# A nanobody against a DUF4253 domain-containing protein

Target, from a gammaproteobacterial DUF4253 domain-containing protein: MGLDISFVACPRDEIMEMGVFRKVNALLQWVNTYVMTVENCAYIPISKEDLEKLQGTLNQLTTDNCQELFPTQEGFFYGSTEYDECYWEDVQAIKEWLDKTLAEFDFGEEMLFFSAWW

Starting nanobody (VHH): QVQLVESGGGLVQPGGSLRLSCAASGFPISDDAMIWVRQAPGKGPEWIAYIYNNSSKIRDDSTKGRFTISRDNAKNTLYLQMTSLKPEDTALYYCARIDAGERRRFYRGPGTQVTVSS

Co-folded model of the target and the binder:
Amino acid sequence: MGLDISFVACPRDEIMEMGVFRKVNALLQWVNTYVMTVENCAYIPISKEDLEKLQGTLNQLTTDNCQELFPTQEGFFYGSTEYDECYWEDVQAIKEWLDKTLAEFDFGEEMLFFSAWW
Amino acid sequence: QVQLVESGGGLVQPGGSLRLSCAASGFPISDDAMIWVRQAPGKGPEWIAYIYNNSSKIRDDSTKGRFTISRDNAKNTLYLQMTSLKPEDTALYYCARIDAGERRRFYRGPGTQVTVSS
């Protein structure tokens, strides 16, 4: 049991996974704050502009500003709330996924969705 | 089986209004995330509006506050109220259910055509 995050594409009538993240509670908090309230298991539409905003936030993170710009969230089976090596590895993984996705995913032809379940 | 049937489309002049309906069967519309999607000729699908539980979102960058999503759980029907229609709103509009359960499938209806033209 734990927080599972998926970004999925629905190009026609099938769901395709585009990215998966486990126990990255800061990402869940970010979507909840800047996109819409996240309900357990619900798919939330994600625009190109949403991902660009996330990318801009993550690209400016430092040890001095991360608790303000990309805070962790407590109170769920979401994993650690520490701003430690794992947090920064997760930030790096998301940044790499964003770079690839924004370069390659065709938002004009396909739809992208976020889901989290816990 | 899951079925979604849209109605309420048609030819309307710029500035006009339409109310689209999506009659659902085979599942309670209150149980799942429901979205309205439009697809203009030669373009990819564009999500327009989303509703789940007490949360809803309209894709504001393309609709500019002119559209409203709602549902009537007693009638098992989803609605899209469109006002101040413009020629660029011309598209096939369909509703969709994203099944987050074991199937993880995108279920859509056949759609209803909206044409905004003088």

The site consisted largely of target loops. The binder's CDR2 lay along the stretch from target Met36 to Pro45, which included the acidic Glu39, while CDR3 reached target Cys10, Asp13, Ile15 and Tyr43. CDR1 and the framework covered the hydrophobic target residues Phe113 and Met111.

Residues are numbered sequentially along each chain, not by an antibody scheme. All structures and binding effects described here were computed, and none was measured. Each step altered the best design so far, called the incumbent.

## The surface around target Tyr43

Step 1 made I98F in CDR3, where Ile98 lay against target Tyr43 and Phe113. The variant scored level with the starting design and was not kept. Phe98 touched target Cys10, Ile15 and Tyr43 but left Phe113, apparently an even trade of hydrophobic contacts.

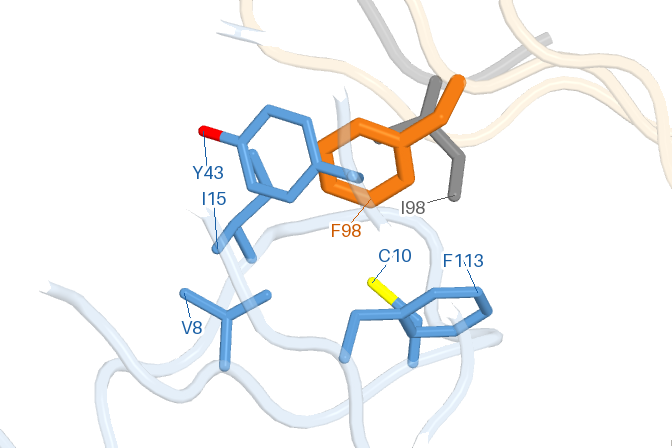
I98F near target Cys10, Ile15, Tyr43 and Phe113, with the old side chain gray, the new one orange and target residues blue. These views use one predicted model apiece and draw its polar contacts as dashes; the text goes by what most predictions agree on, which may be fewer bonds.

In step 2, Y52F removed the hydroxyl from a CDR2 ring resting on target Glu39 and Ala42. This was predicted to be harmless but no gain, so Tyr52 stayed. Phenylalanine kept both contacts, suggesting that the ring mattered more than its hydroxyl here.

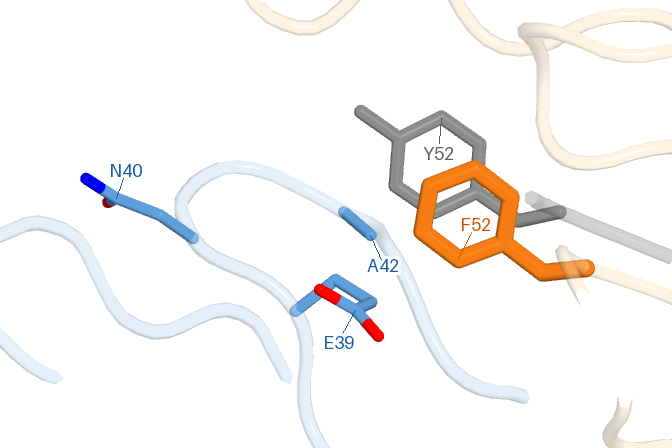
Y52F beside target Glu39, Asn40 and Ala42.

Step 3 tried Y50L. Tyr50 of CDR2 covered target Met36, Tyr43, Ile44 and Pro45 and hydrogen-bonded to the Tyr43 backbone. The variant scored about the same as the incumbent and was set aside. Leu50 retained only target Met36, while binder Phe106 picked up target Pro11. The contacts did not explain why so much could be lost so cheaply.

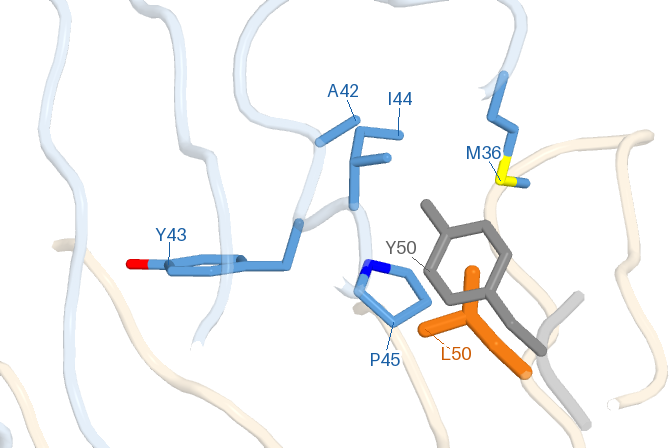
Y50L with target Met36, Tyr43, Ile44 and Pro45.

Step 4 introduced A33T in CDR1, where alanine only grazed target Tyr43. The predicted effect was neutral, and the starting design remained the incumbent. Thr33 pressed against target Tyr43 and bonded to its backbone, but binder Tyr50 lost those same contacts, so one residue may simply have replaced the other. Binder Ser55 also gained a hydrogen bond to target Glu39.

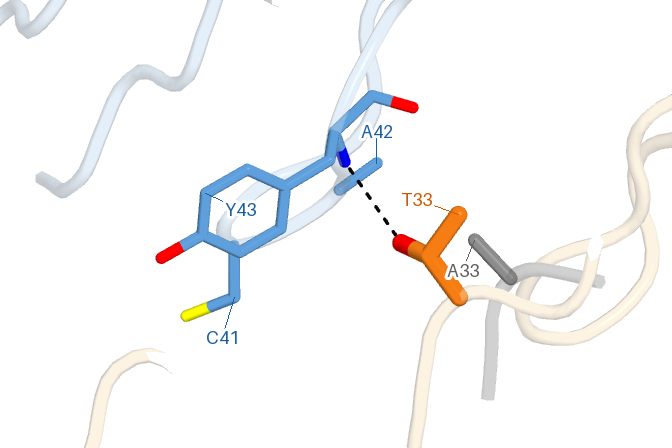
A33T next to target Cys41, Ala42 and Tyr43.

Step 5, A100N, changed a CDR3 alanine that sat on target Cys41. It scored above the starting design and became the incumbent. Asn100 still touched Cys41, while binder Trp47 gained packing with target Met111, and binder Arg104 with target Tyr43. Since the amide showed no new hydrogen bond, the benefit may have come from a better fit of the surrounding interface.

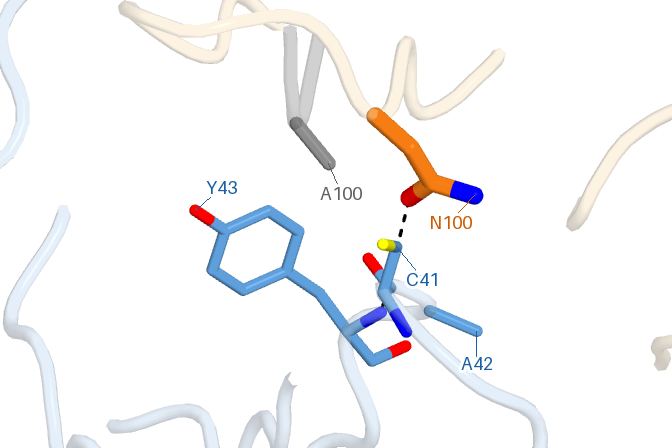
A100N with target Cys41, Ala42 and Tyr43.

Step 6 combined I35T+D99F. Ile35 of CDR1 contacted target Pro45 and Phe113, and Asp99 of CDR3 brushed target Tyr43. The pair scored far below the incumbent and was dropped. The binder could not be placed reliably, leaving no contacts to read. A polar threonine on a hydrophobic patch could have been responsible, as could a bulky ring in CDR3.

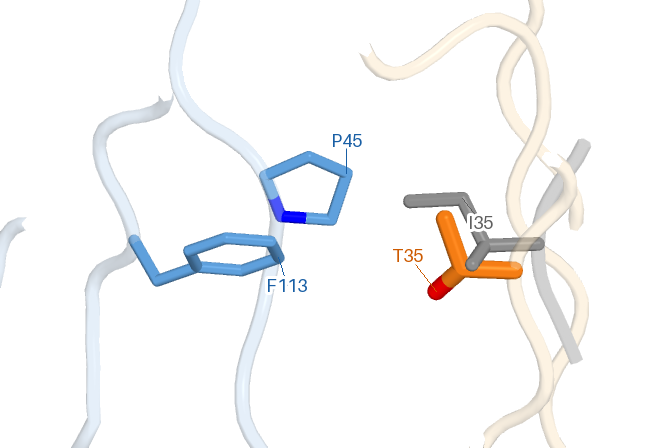
The I35T substitution by target Pro45 and Phe113.

## CDR2 and the flanks of CDR3

Step 7 put two larger aromatics into CDR2 with Y52W+S56Y. Tyr52 lay on target Glu39 and Ala42, and Ser56 scarcely reached target Met36. Together they were predicted to be harmful and were discarded. Trp52 kept the same partners, Tyr56 found no stable one, and binder Lys57 lost its contact with target Val35 and its bond to the target Pro45 backbone. The added bulk may have disturbed the loop, though neither substitution was isolated.

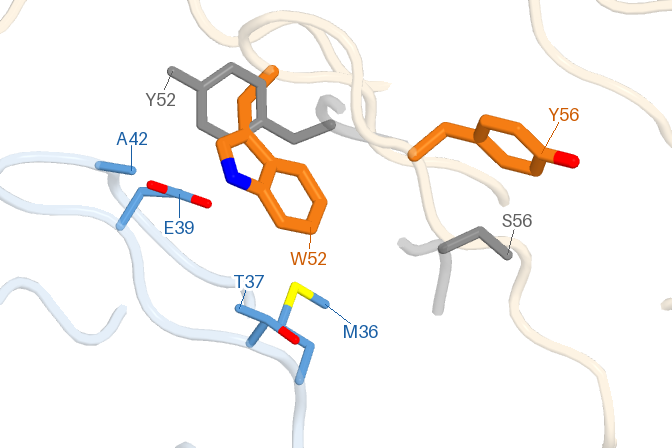
Y52W+S56Y near target Met36, Thr37, Glu39 and Ala42.

In step 8, I98L moved the branch point of a CDR3 side chain then resting on target Tyr43. It scored below the incumbent and was not adopted. Leu98 touched target Tyr43 and Phe113, and binder Arg105 formed a salt bridge with target Asp13. Losses elsewhere perhaps outweighed this: binder Trp47, Tyr50 and Asn53 gave up contacts with target Met111, Tyr43 and Glu39, respectively.

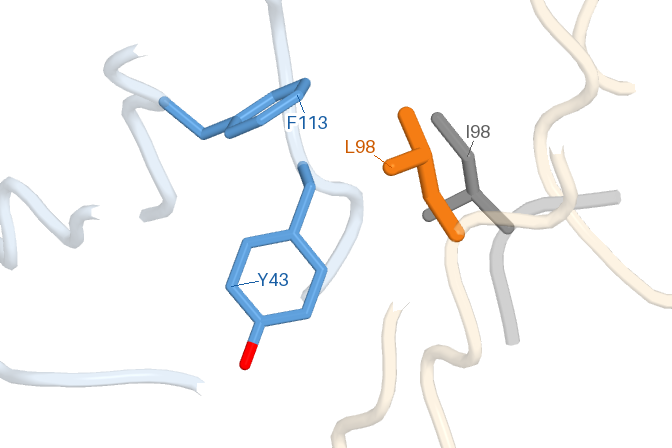
I98L against target Tyr43 and Phe113.

Step 9 made F106V in CDR3, where the ring lay among target Cys10, Met111 and Phe113. The substitution was predicted to be harmful, so Phe106 stayed. Valine reached only Cys10 and was probably too short to span this hydrophobic patch.

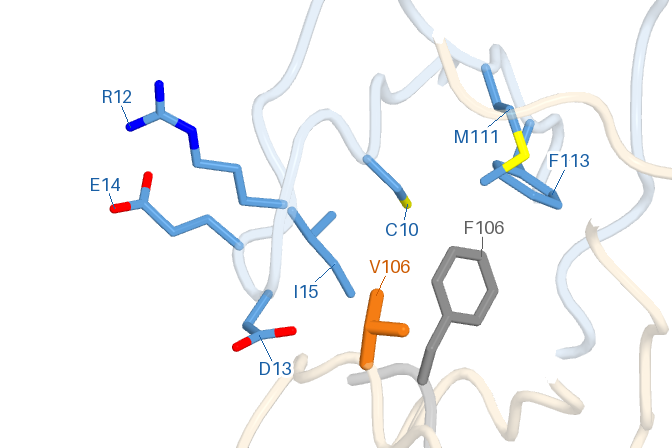
F106V with target residues including Cys10, Met111 and Phe113.

Step 10 tested S55R at a CDR2 serine in marginal contact with target Met36 and Thr37. The variant scored below the incumbent and was dropped. Arg55 lay along target Thr37 and Glu39 and formed a salt bridge with the latter, so the contacts alone did not explain the result. Ordering and desolvating a long charged side chain may have cost more than the bridge returned.

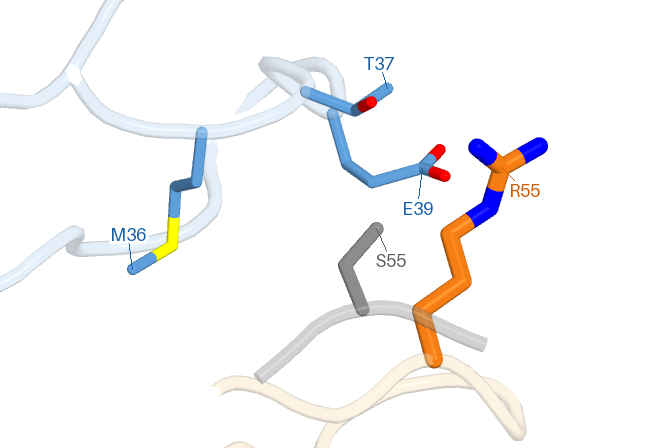
S55R beside target Met36, Thr37 and Glu39.

Step 11, R59Y, replaced a CDR2 arginine that skimmed target Ser47 and Phe107. It was predicted to be harmful and was not kept. Tyr59 made no lasting contact, and the binder shifted. Despite some new contacts, binder Ile35 came off target Phe113, and binder Tyr50 and Tyr52 came off target Tyr43 and Ala42, which suggested a poorer overall fit.

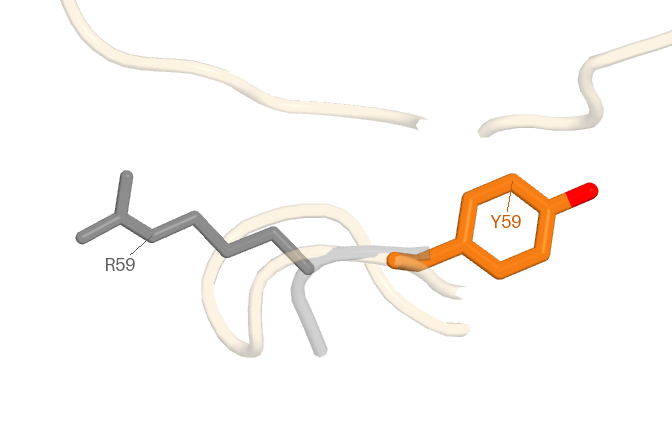
R59Y, with the old binder laid onto the new pose.

## The target loops bearing Asp13 and Glu39

Step 12 added a hydroxyl with F106Y, at the CDR3 ring touching target Cys10, Met111 and Phe113. This scored above the incumbent and was carried forward with A100N. Tyr106 contacted target Cys10, Asp13 and Phe113, and its backbone hydrogen-bonded to that of Asp13. The pose shifted, breaking the bonds from binder Gly44 and Tyr50 to the backbones of target Gly108 and Tyr43. Because the new bond joined main-chain atoms, the hydroxyl probably acted indirectly, by changing how the ring sat.

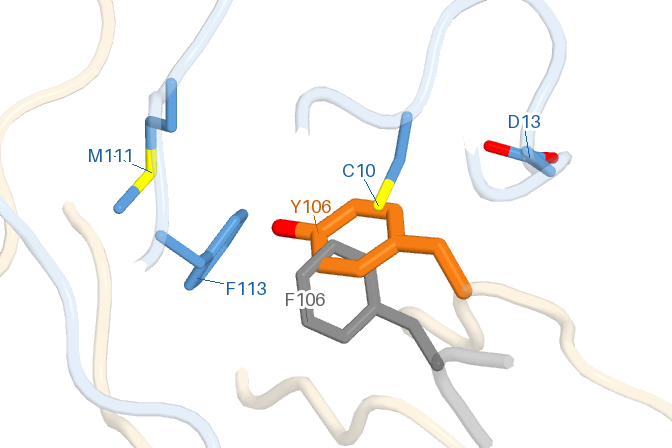
F106Y among target Cys10, Asp13, Met111 and Phe113.

In step 13, S55T added a methyl group to the CDR2 serine, now just within reach of target Glu39. The substitution was predicted to be helpful and joined the incumbent. Thr55 hydrogen-bonded to Glu39. Its short, branched side chain may have held a donor in place more readily than serine or the flexible arginine.

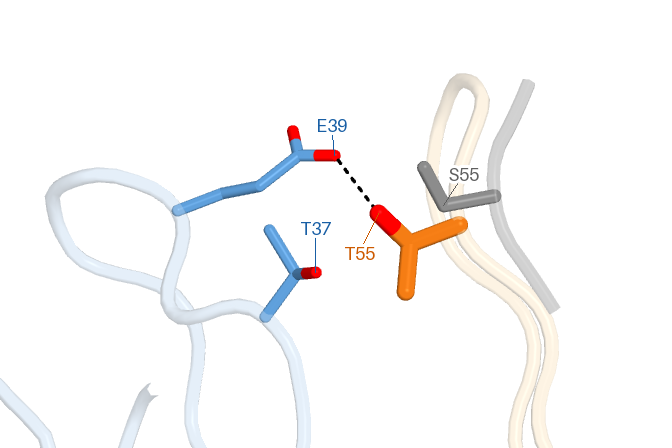
S55T next to target Thr37 and Glu39.

Step 14 paired R59K+Y106F. Binder Arg59 by then formed a salt bridge with target Glu49, while Tyr106 touched target Cys10, Asp13 and Phe113. The variant scored far below the incumbent and was discarded. Lys59 had no steady partner, and Phe106 lost Asp13 along with the backbone bond. The reversion probably contributed, given step 12, but the share due to lysine was unknown.

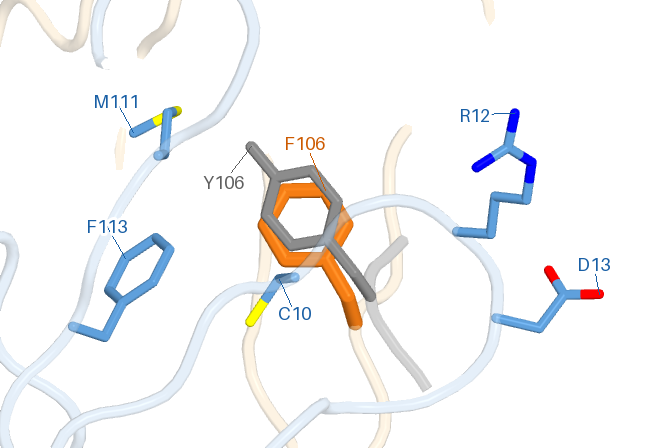
The Y106F substitution near target Cys10, Asp13, Met111 and Phe113.

Step 15 introduced two charges with I35R+Y106R. Both old residues contacted target Phe113, and Tyr106 also held target Cys10 and Asp13. The pair was predicted to be very harmful and was dropped. No trustworthy pose emerged. Burying arginine against a hydrophobic surface was a plausible cause, although either substitution might have sufficed.

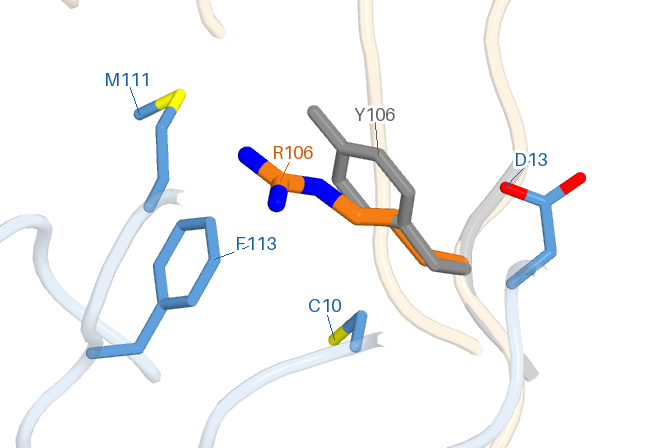
Y106R laid onto the earlier design's pose, with target Cys10, Asp13, Met111 and Phe113.

## Between target Ile15 and Tyr43

Step 16 retried I98L, with binder Ile98 now touching target Cys10, Ile15, Tyr43 and Phe113. It scored below the incumbent, which was retained. Leu98 kept all those partners except Ile15. Taken with step 8, this suggested that isoleucine's shape suited these designs better, even though the two side chains are the same size.

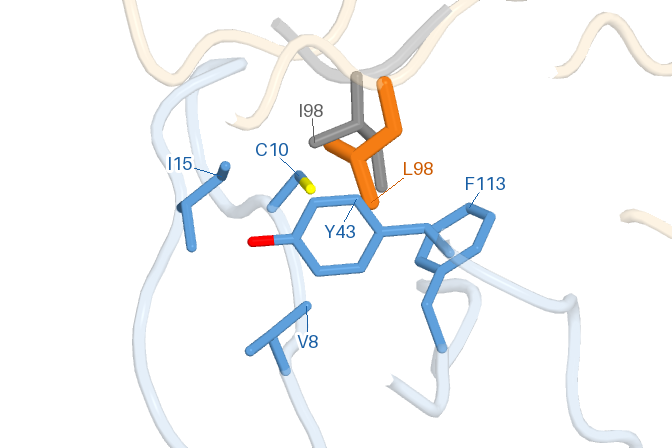
I98L among target Cys10, Ile15, Tyr43 and Phe113.

Step 17 made N100W in CDR3, where asparagine now leaned on target Tyr43. The variant scored far below the incumbent and was set aside. Trp100 spread over target Val8, Ile15 and Tyr43, but binder Tyr106 lost its backbone bond to target Asp13. The large indole may have gained its packing by pulling CDR3 out of position.

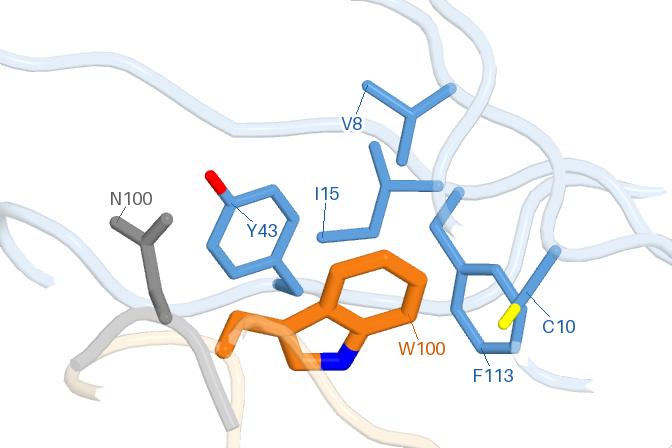
N100W with target residues including Val8, Ile15 and Tyr43.

Step 18 combined A33T+I98L. Binder Ala33 lightly touched target Tyr43, and Ile98 contacted target Cys10, Ile15, Tyr43 and Phe113. The pair was predicted to be helpful, and both substitutions entered the incumbent. Thr33 lay against target Tyr43 and bonded to its backbone, while Leu98 held Tyr43 and Phe113. Binder Gly44 regained its bond to target Gly108, and binder Tyr52 reached target Cys41 and the Asn40 backbone, though binder Tyr106 left target Phe113.

Alone, A33T had been neutral in the starting design and I98L harmful twice. The two may have complemented each other around target Tyr43, or threonine may have helped enough in this later design to cover leucine's cost. A33T was not tried alone here, so the question stayed open.

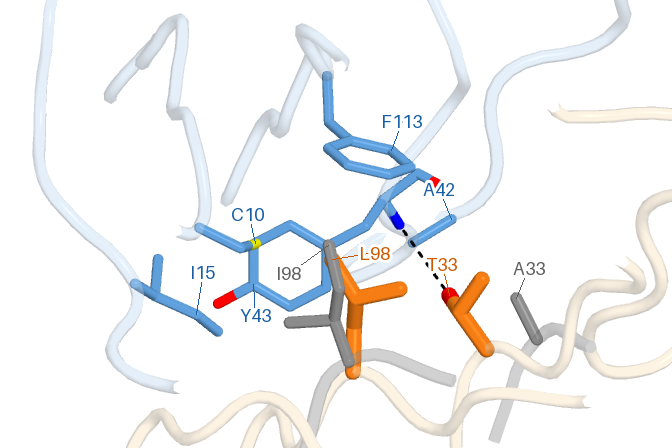
A33T+I98L around target Ala42, Tyr43 and Phe113.

Step 19 tested D99Y, at a CDR3 aspartate with only glancing contact to target Ile15 and Tyr43. It scored far below the incumbent and was not kept. Tyr99 engaged those residues no more closely. Binder Arg104 and Arg108 gained contacts with target Glu17 and Asp13, but the backbones of binder Asn54 and Thr55 lost their bonds to target Glu39. Asp99 may therefore have supported a CDR3 shape that let CDR2 sit well.

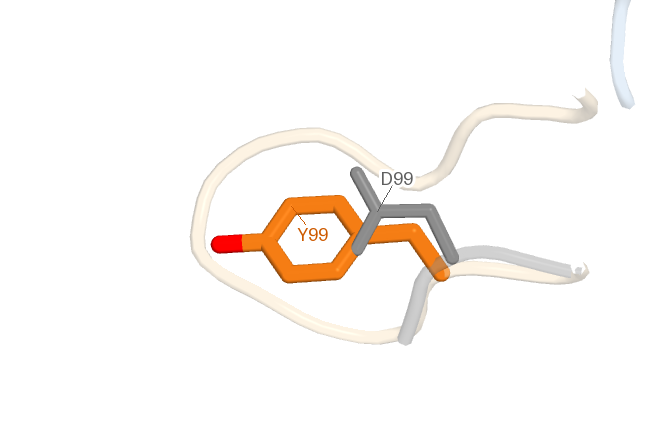
D99Y, with no target residue close enough to be drawn.

## The whole interface

The best design came from step 18 and carried A33T+S55T+I98L+A100N+F106Y. It scored far above the start, with a confidently predicted interface.

Final nanobody: QVQLVESGGGLVQPGGSLRLSCAASGFPISDDTMIWVRQAPGKGPEWIAYIYNNTSKIRDDSTKGRFTISRDNAKNTLYLQMTSLKPEDTALYYCARLDNGERRRYYRGPGTQVTVSS

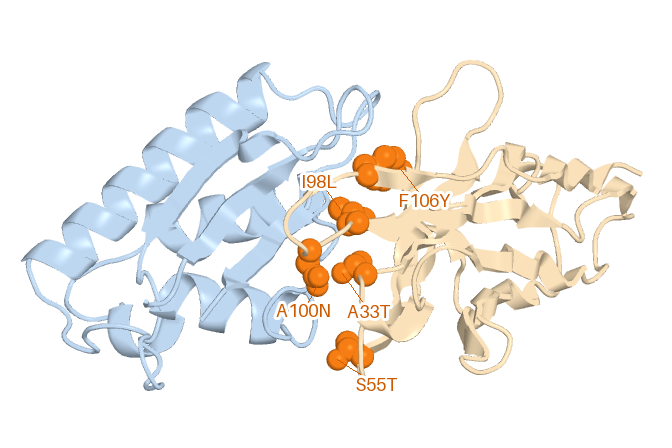
The final complex, with the target pale blue, the binder pale orange and side chains that differ from the start as orange spheres.

The predictions favored a hydrophobic center, with binder Ile35 and Leu98 on target Phe113, and binder Val37 and Pro45 on target Met111. Leucine at 98 was favored only alongside Thr33, which bonded to the target Tyr43 backbone. Otherwise isoleucine was preferred to it. Binder position 106 did best with an aromatic ring, especially tyrosine, covering target Cys10 and Met111 and pairing with the Asp13 backbone.

Around that center, the predictions favored compact polar side chains. Binder Asn53, Thr55 and the Asn54 backbone surrounded target Glu39 with hydrogen bonds, next to an aromatic ring at 52, and binder Asn100 bonded to the target Cys41 backbone. Binder position 50 tolerated leucine in the starting design.

The predictions argued against bulky aromatics at binder positions 59, 99 and 100, arginine at 55 and valine at 106. Polar or charged residues at 35 and arginine at 106 were also suspect, though tried only in pairs. Overall, they favored side chains that preserved the hydrogen bonds to target Asp13 and Glu39 over larger ones that merely touched more surface.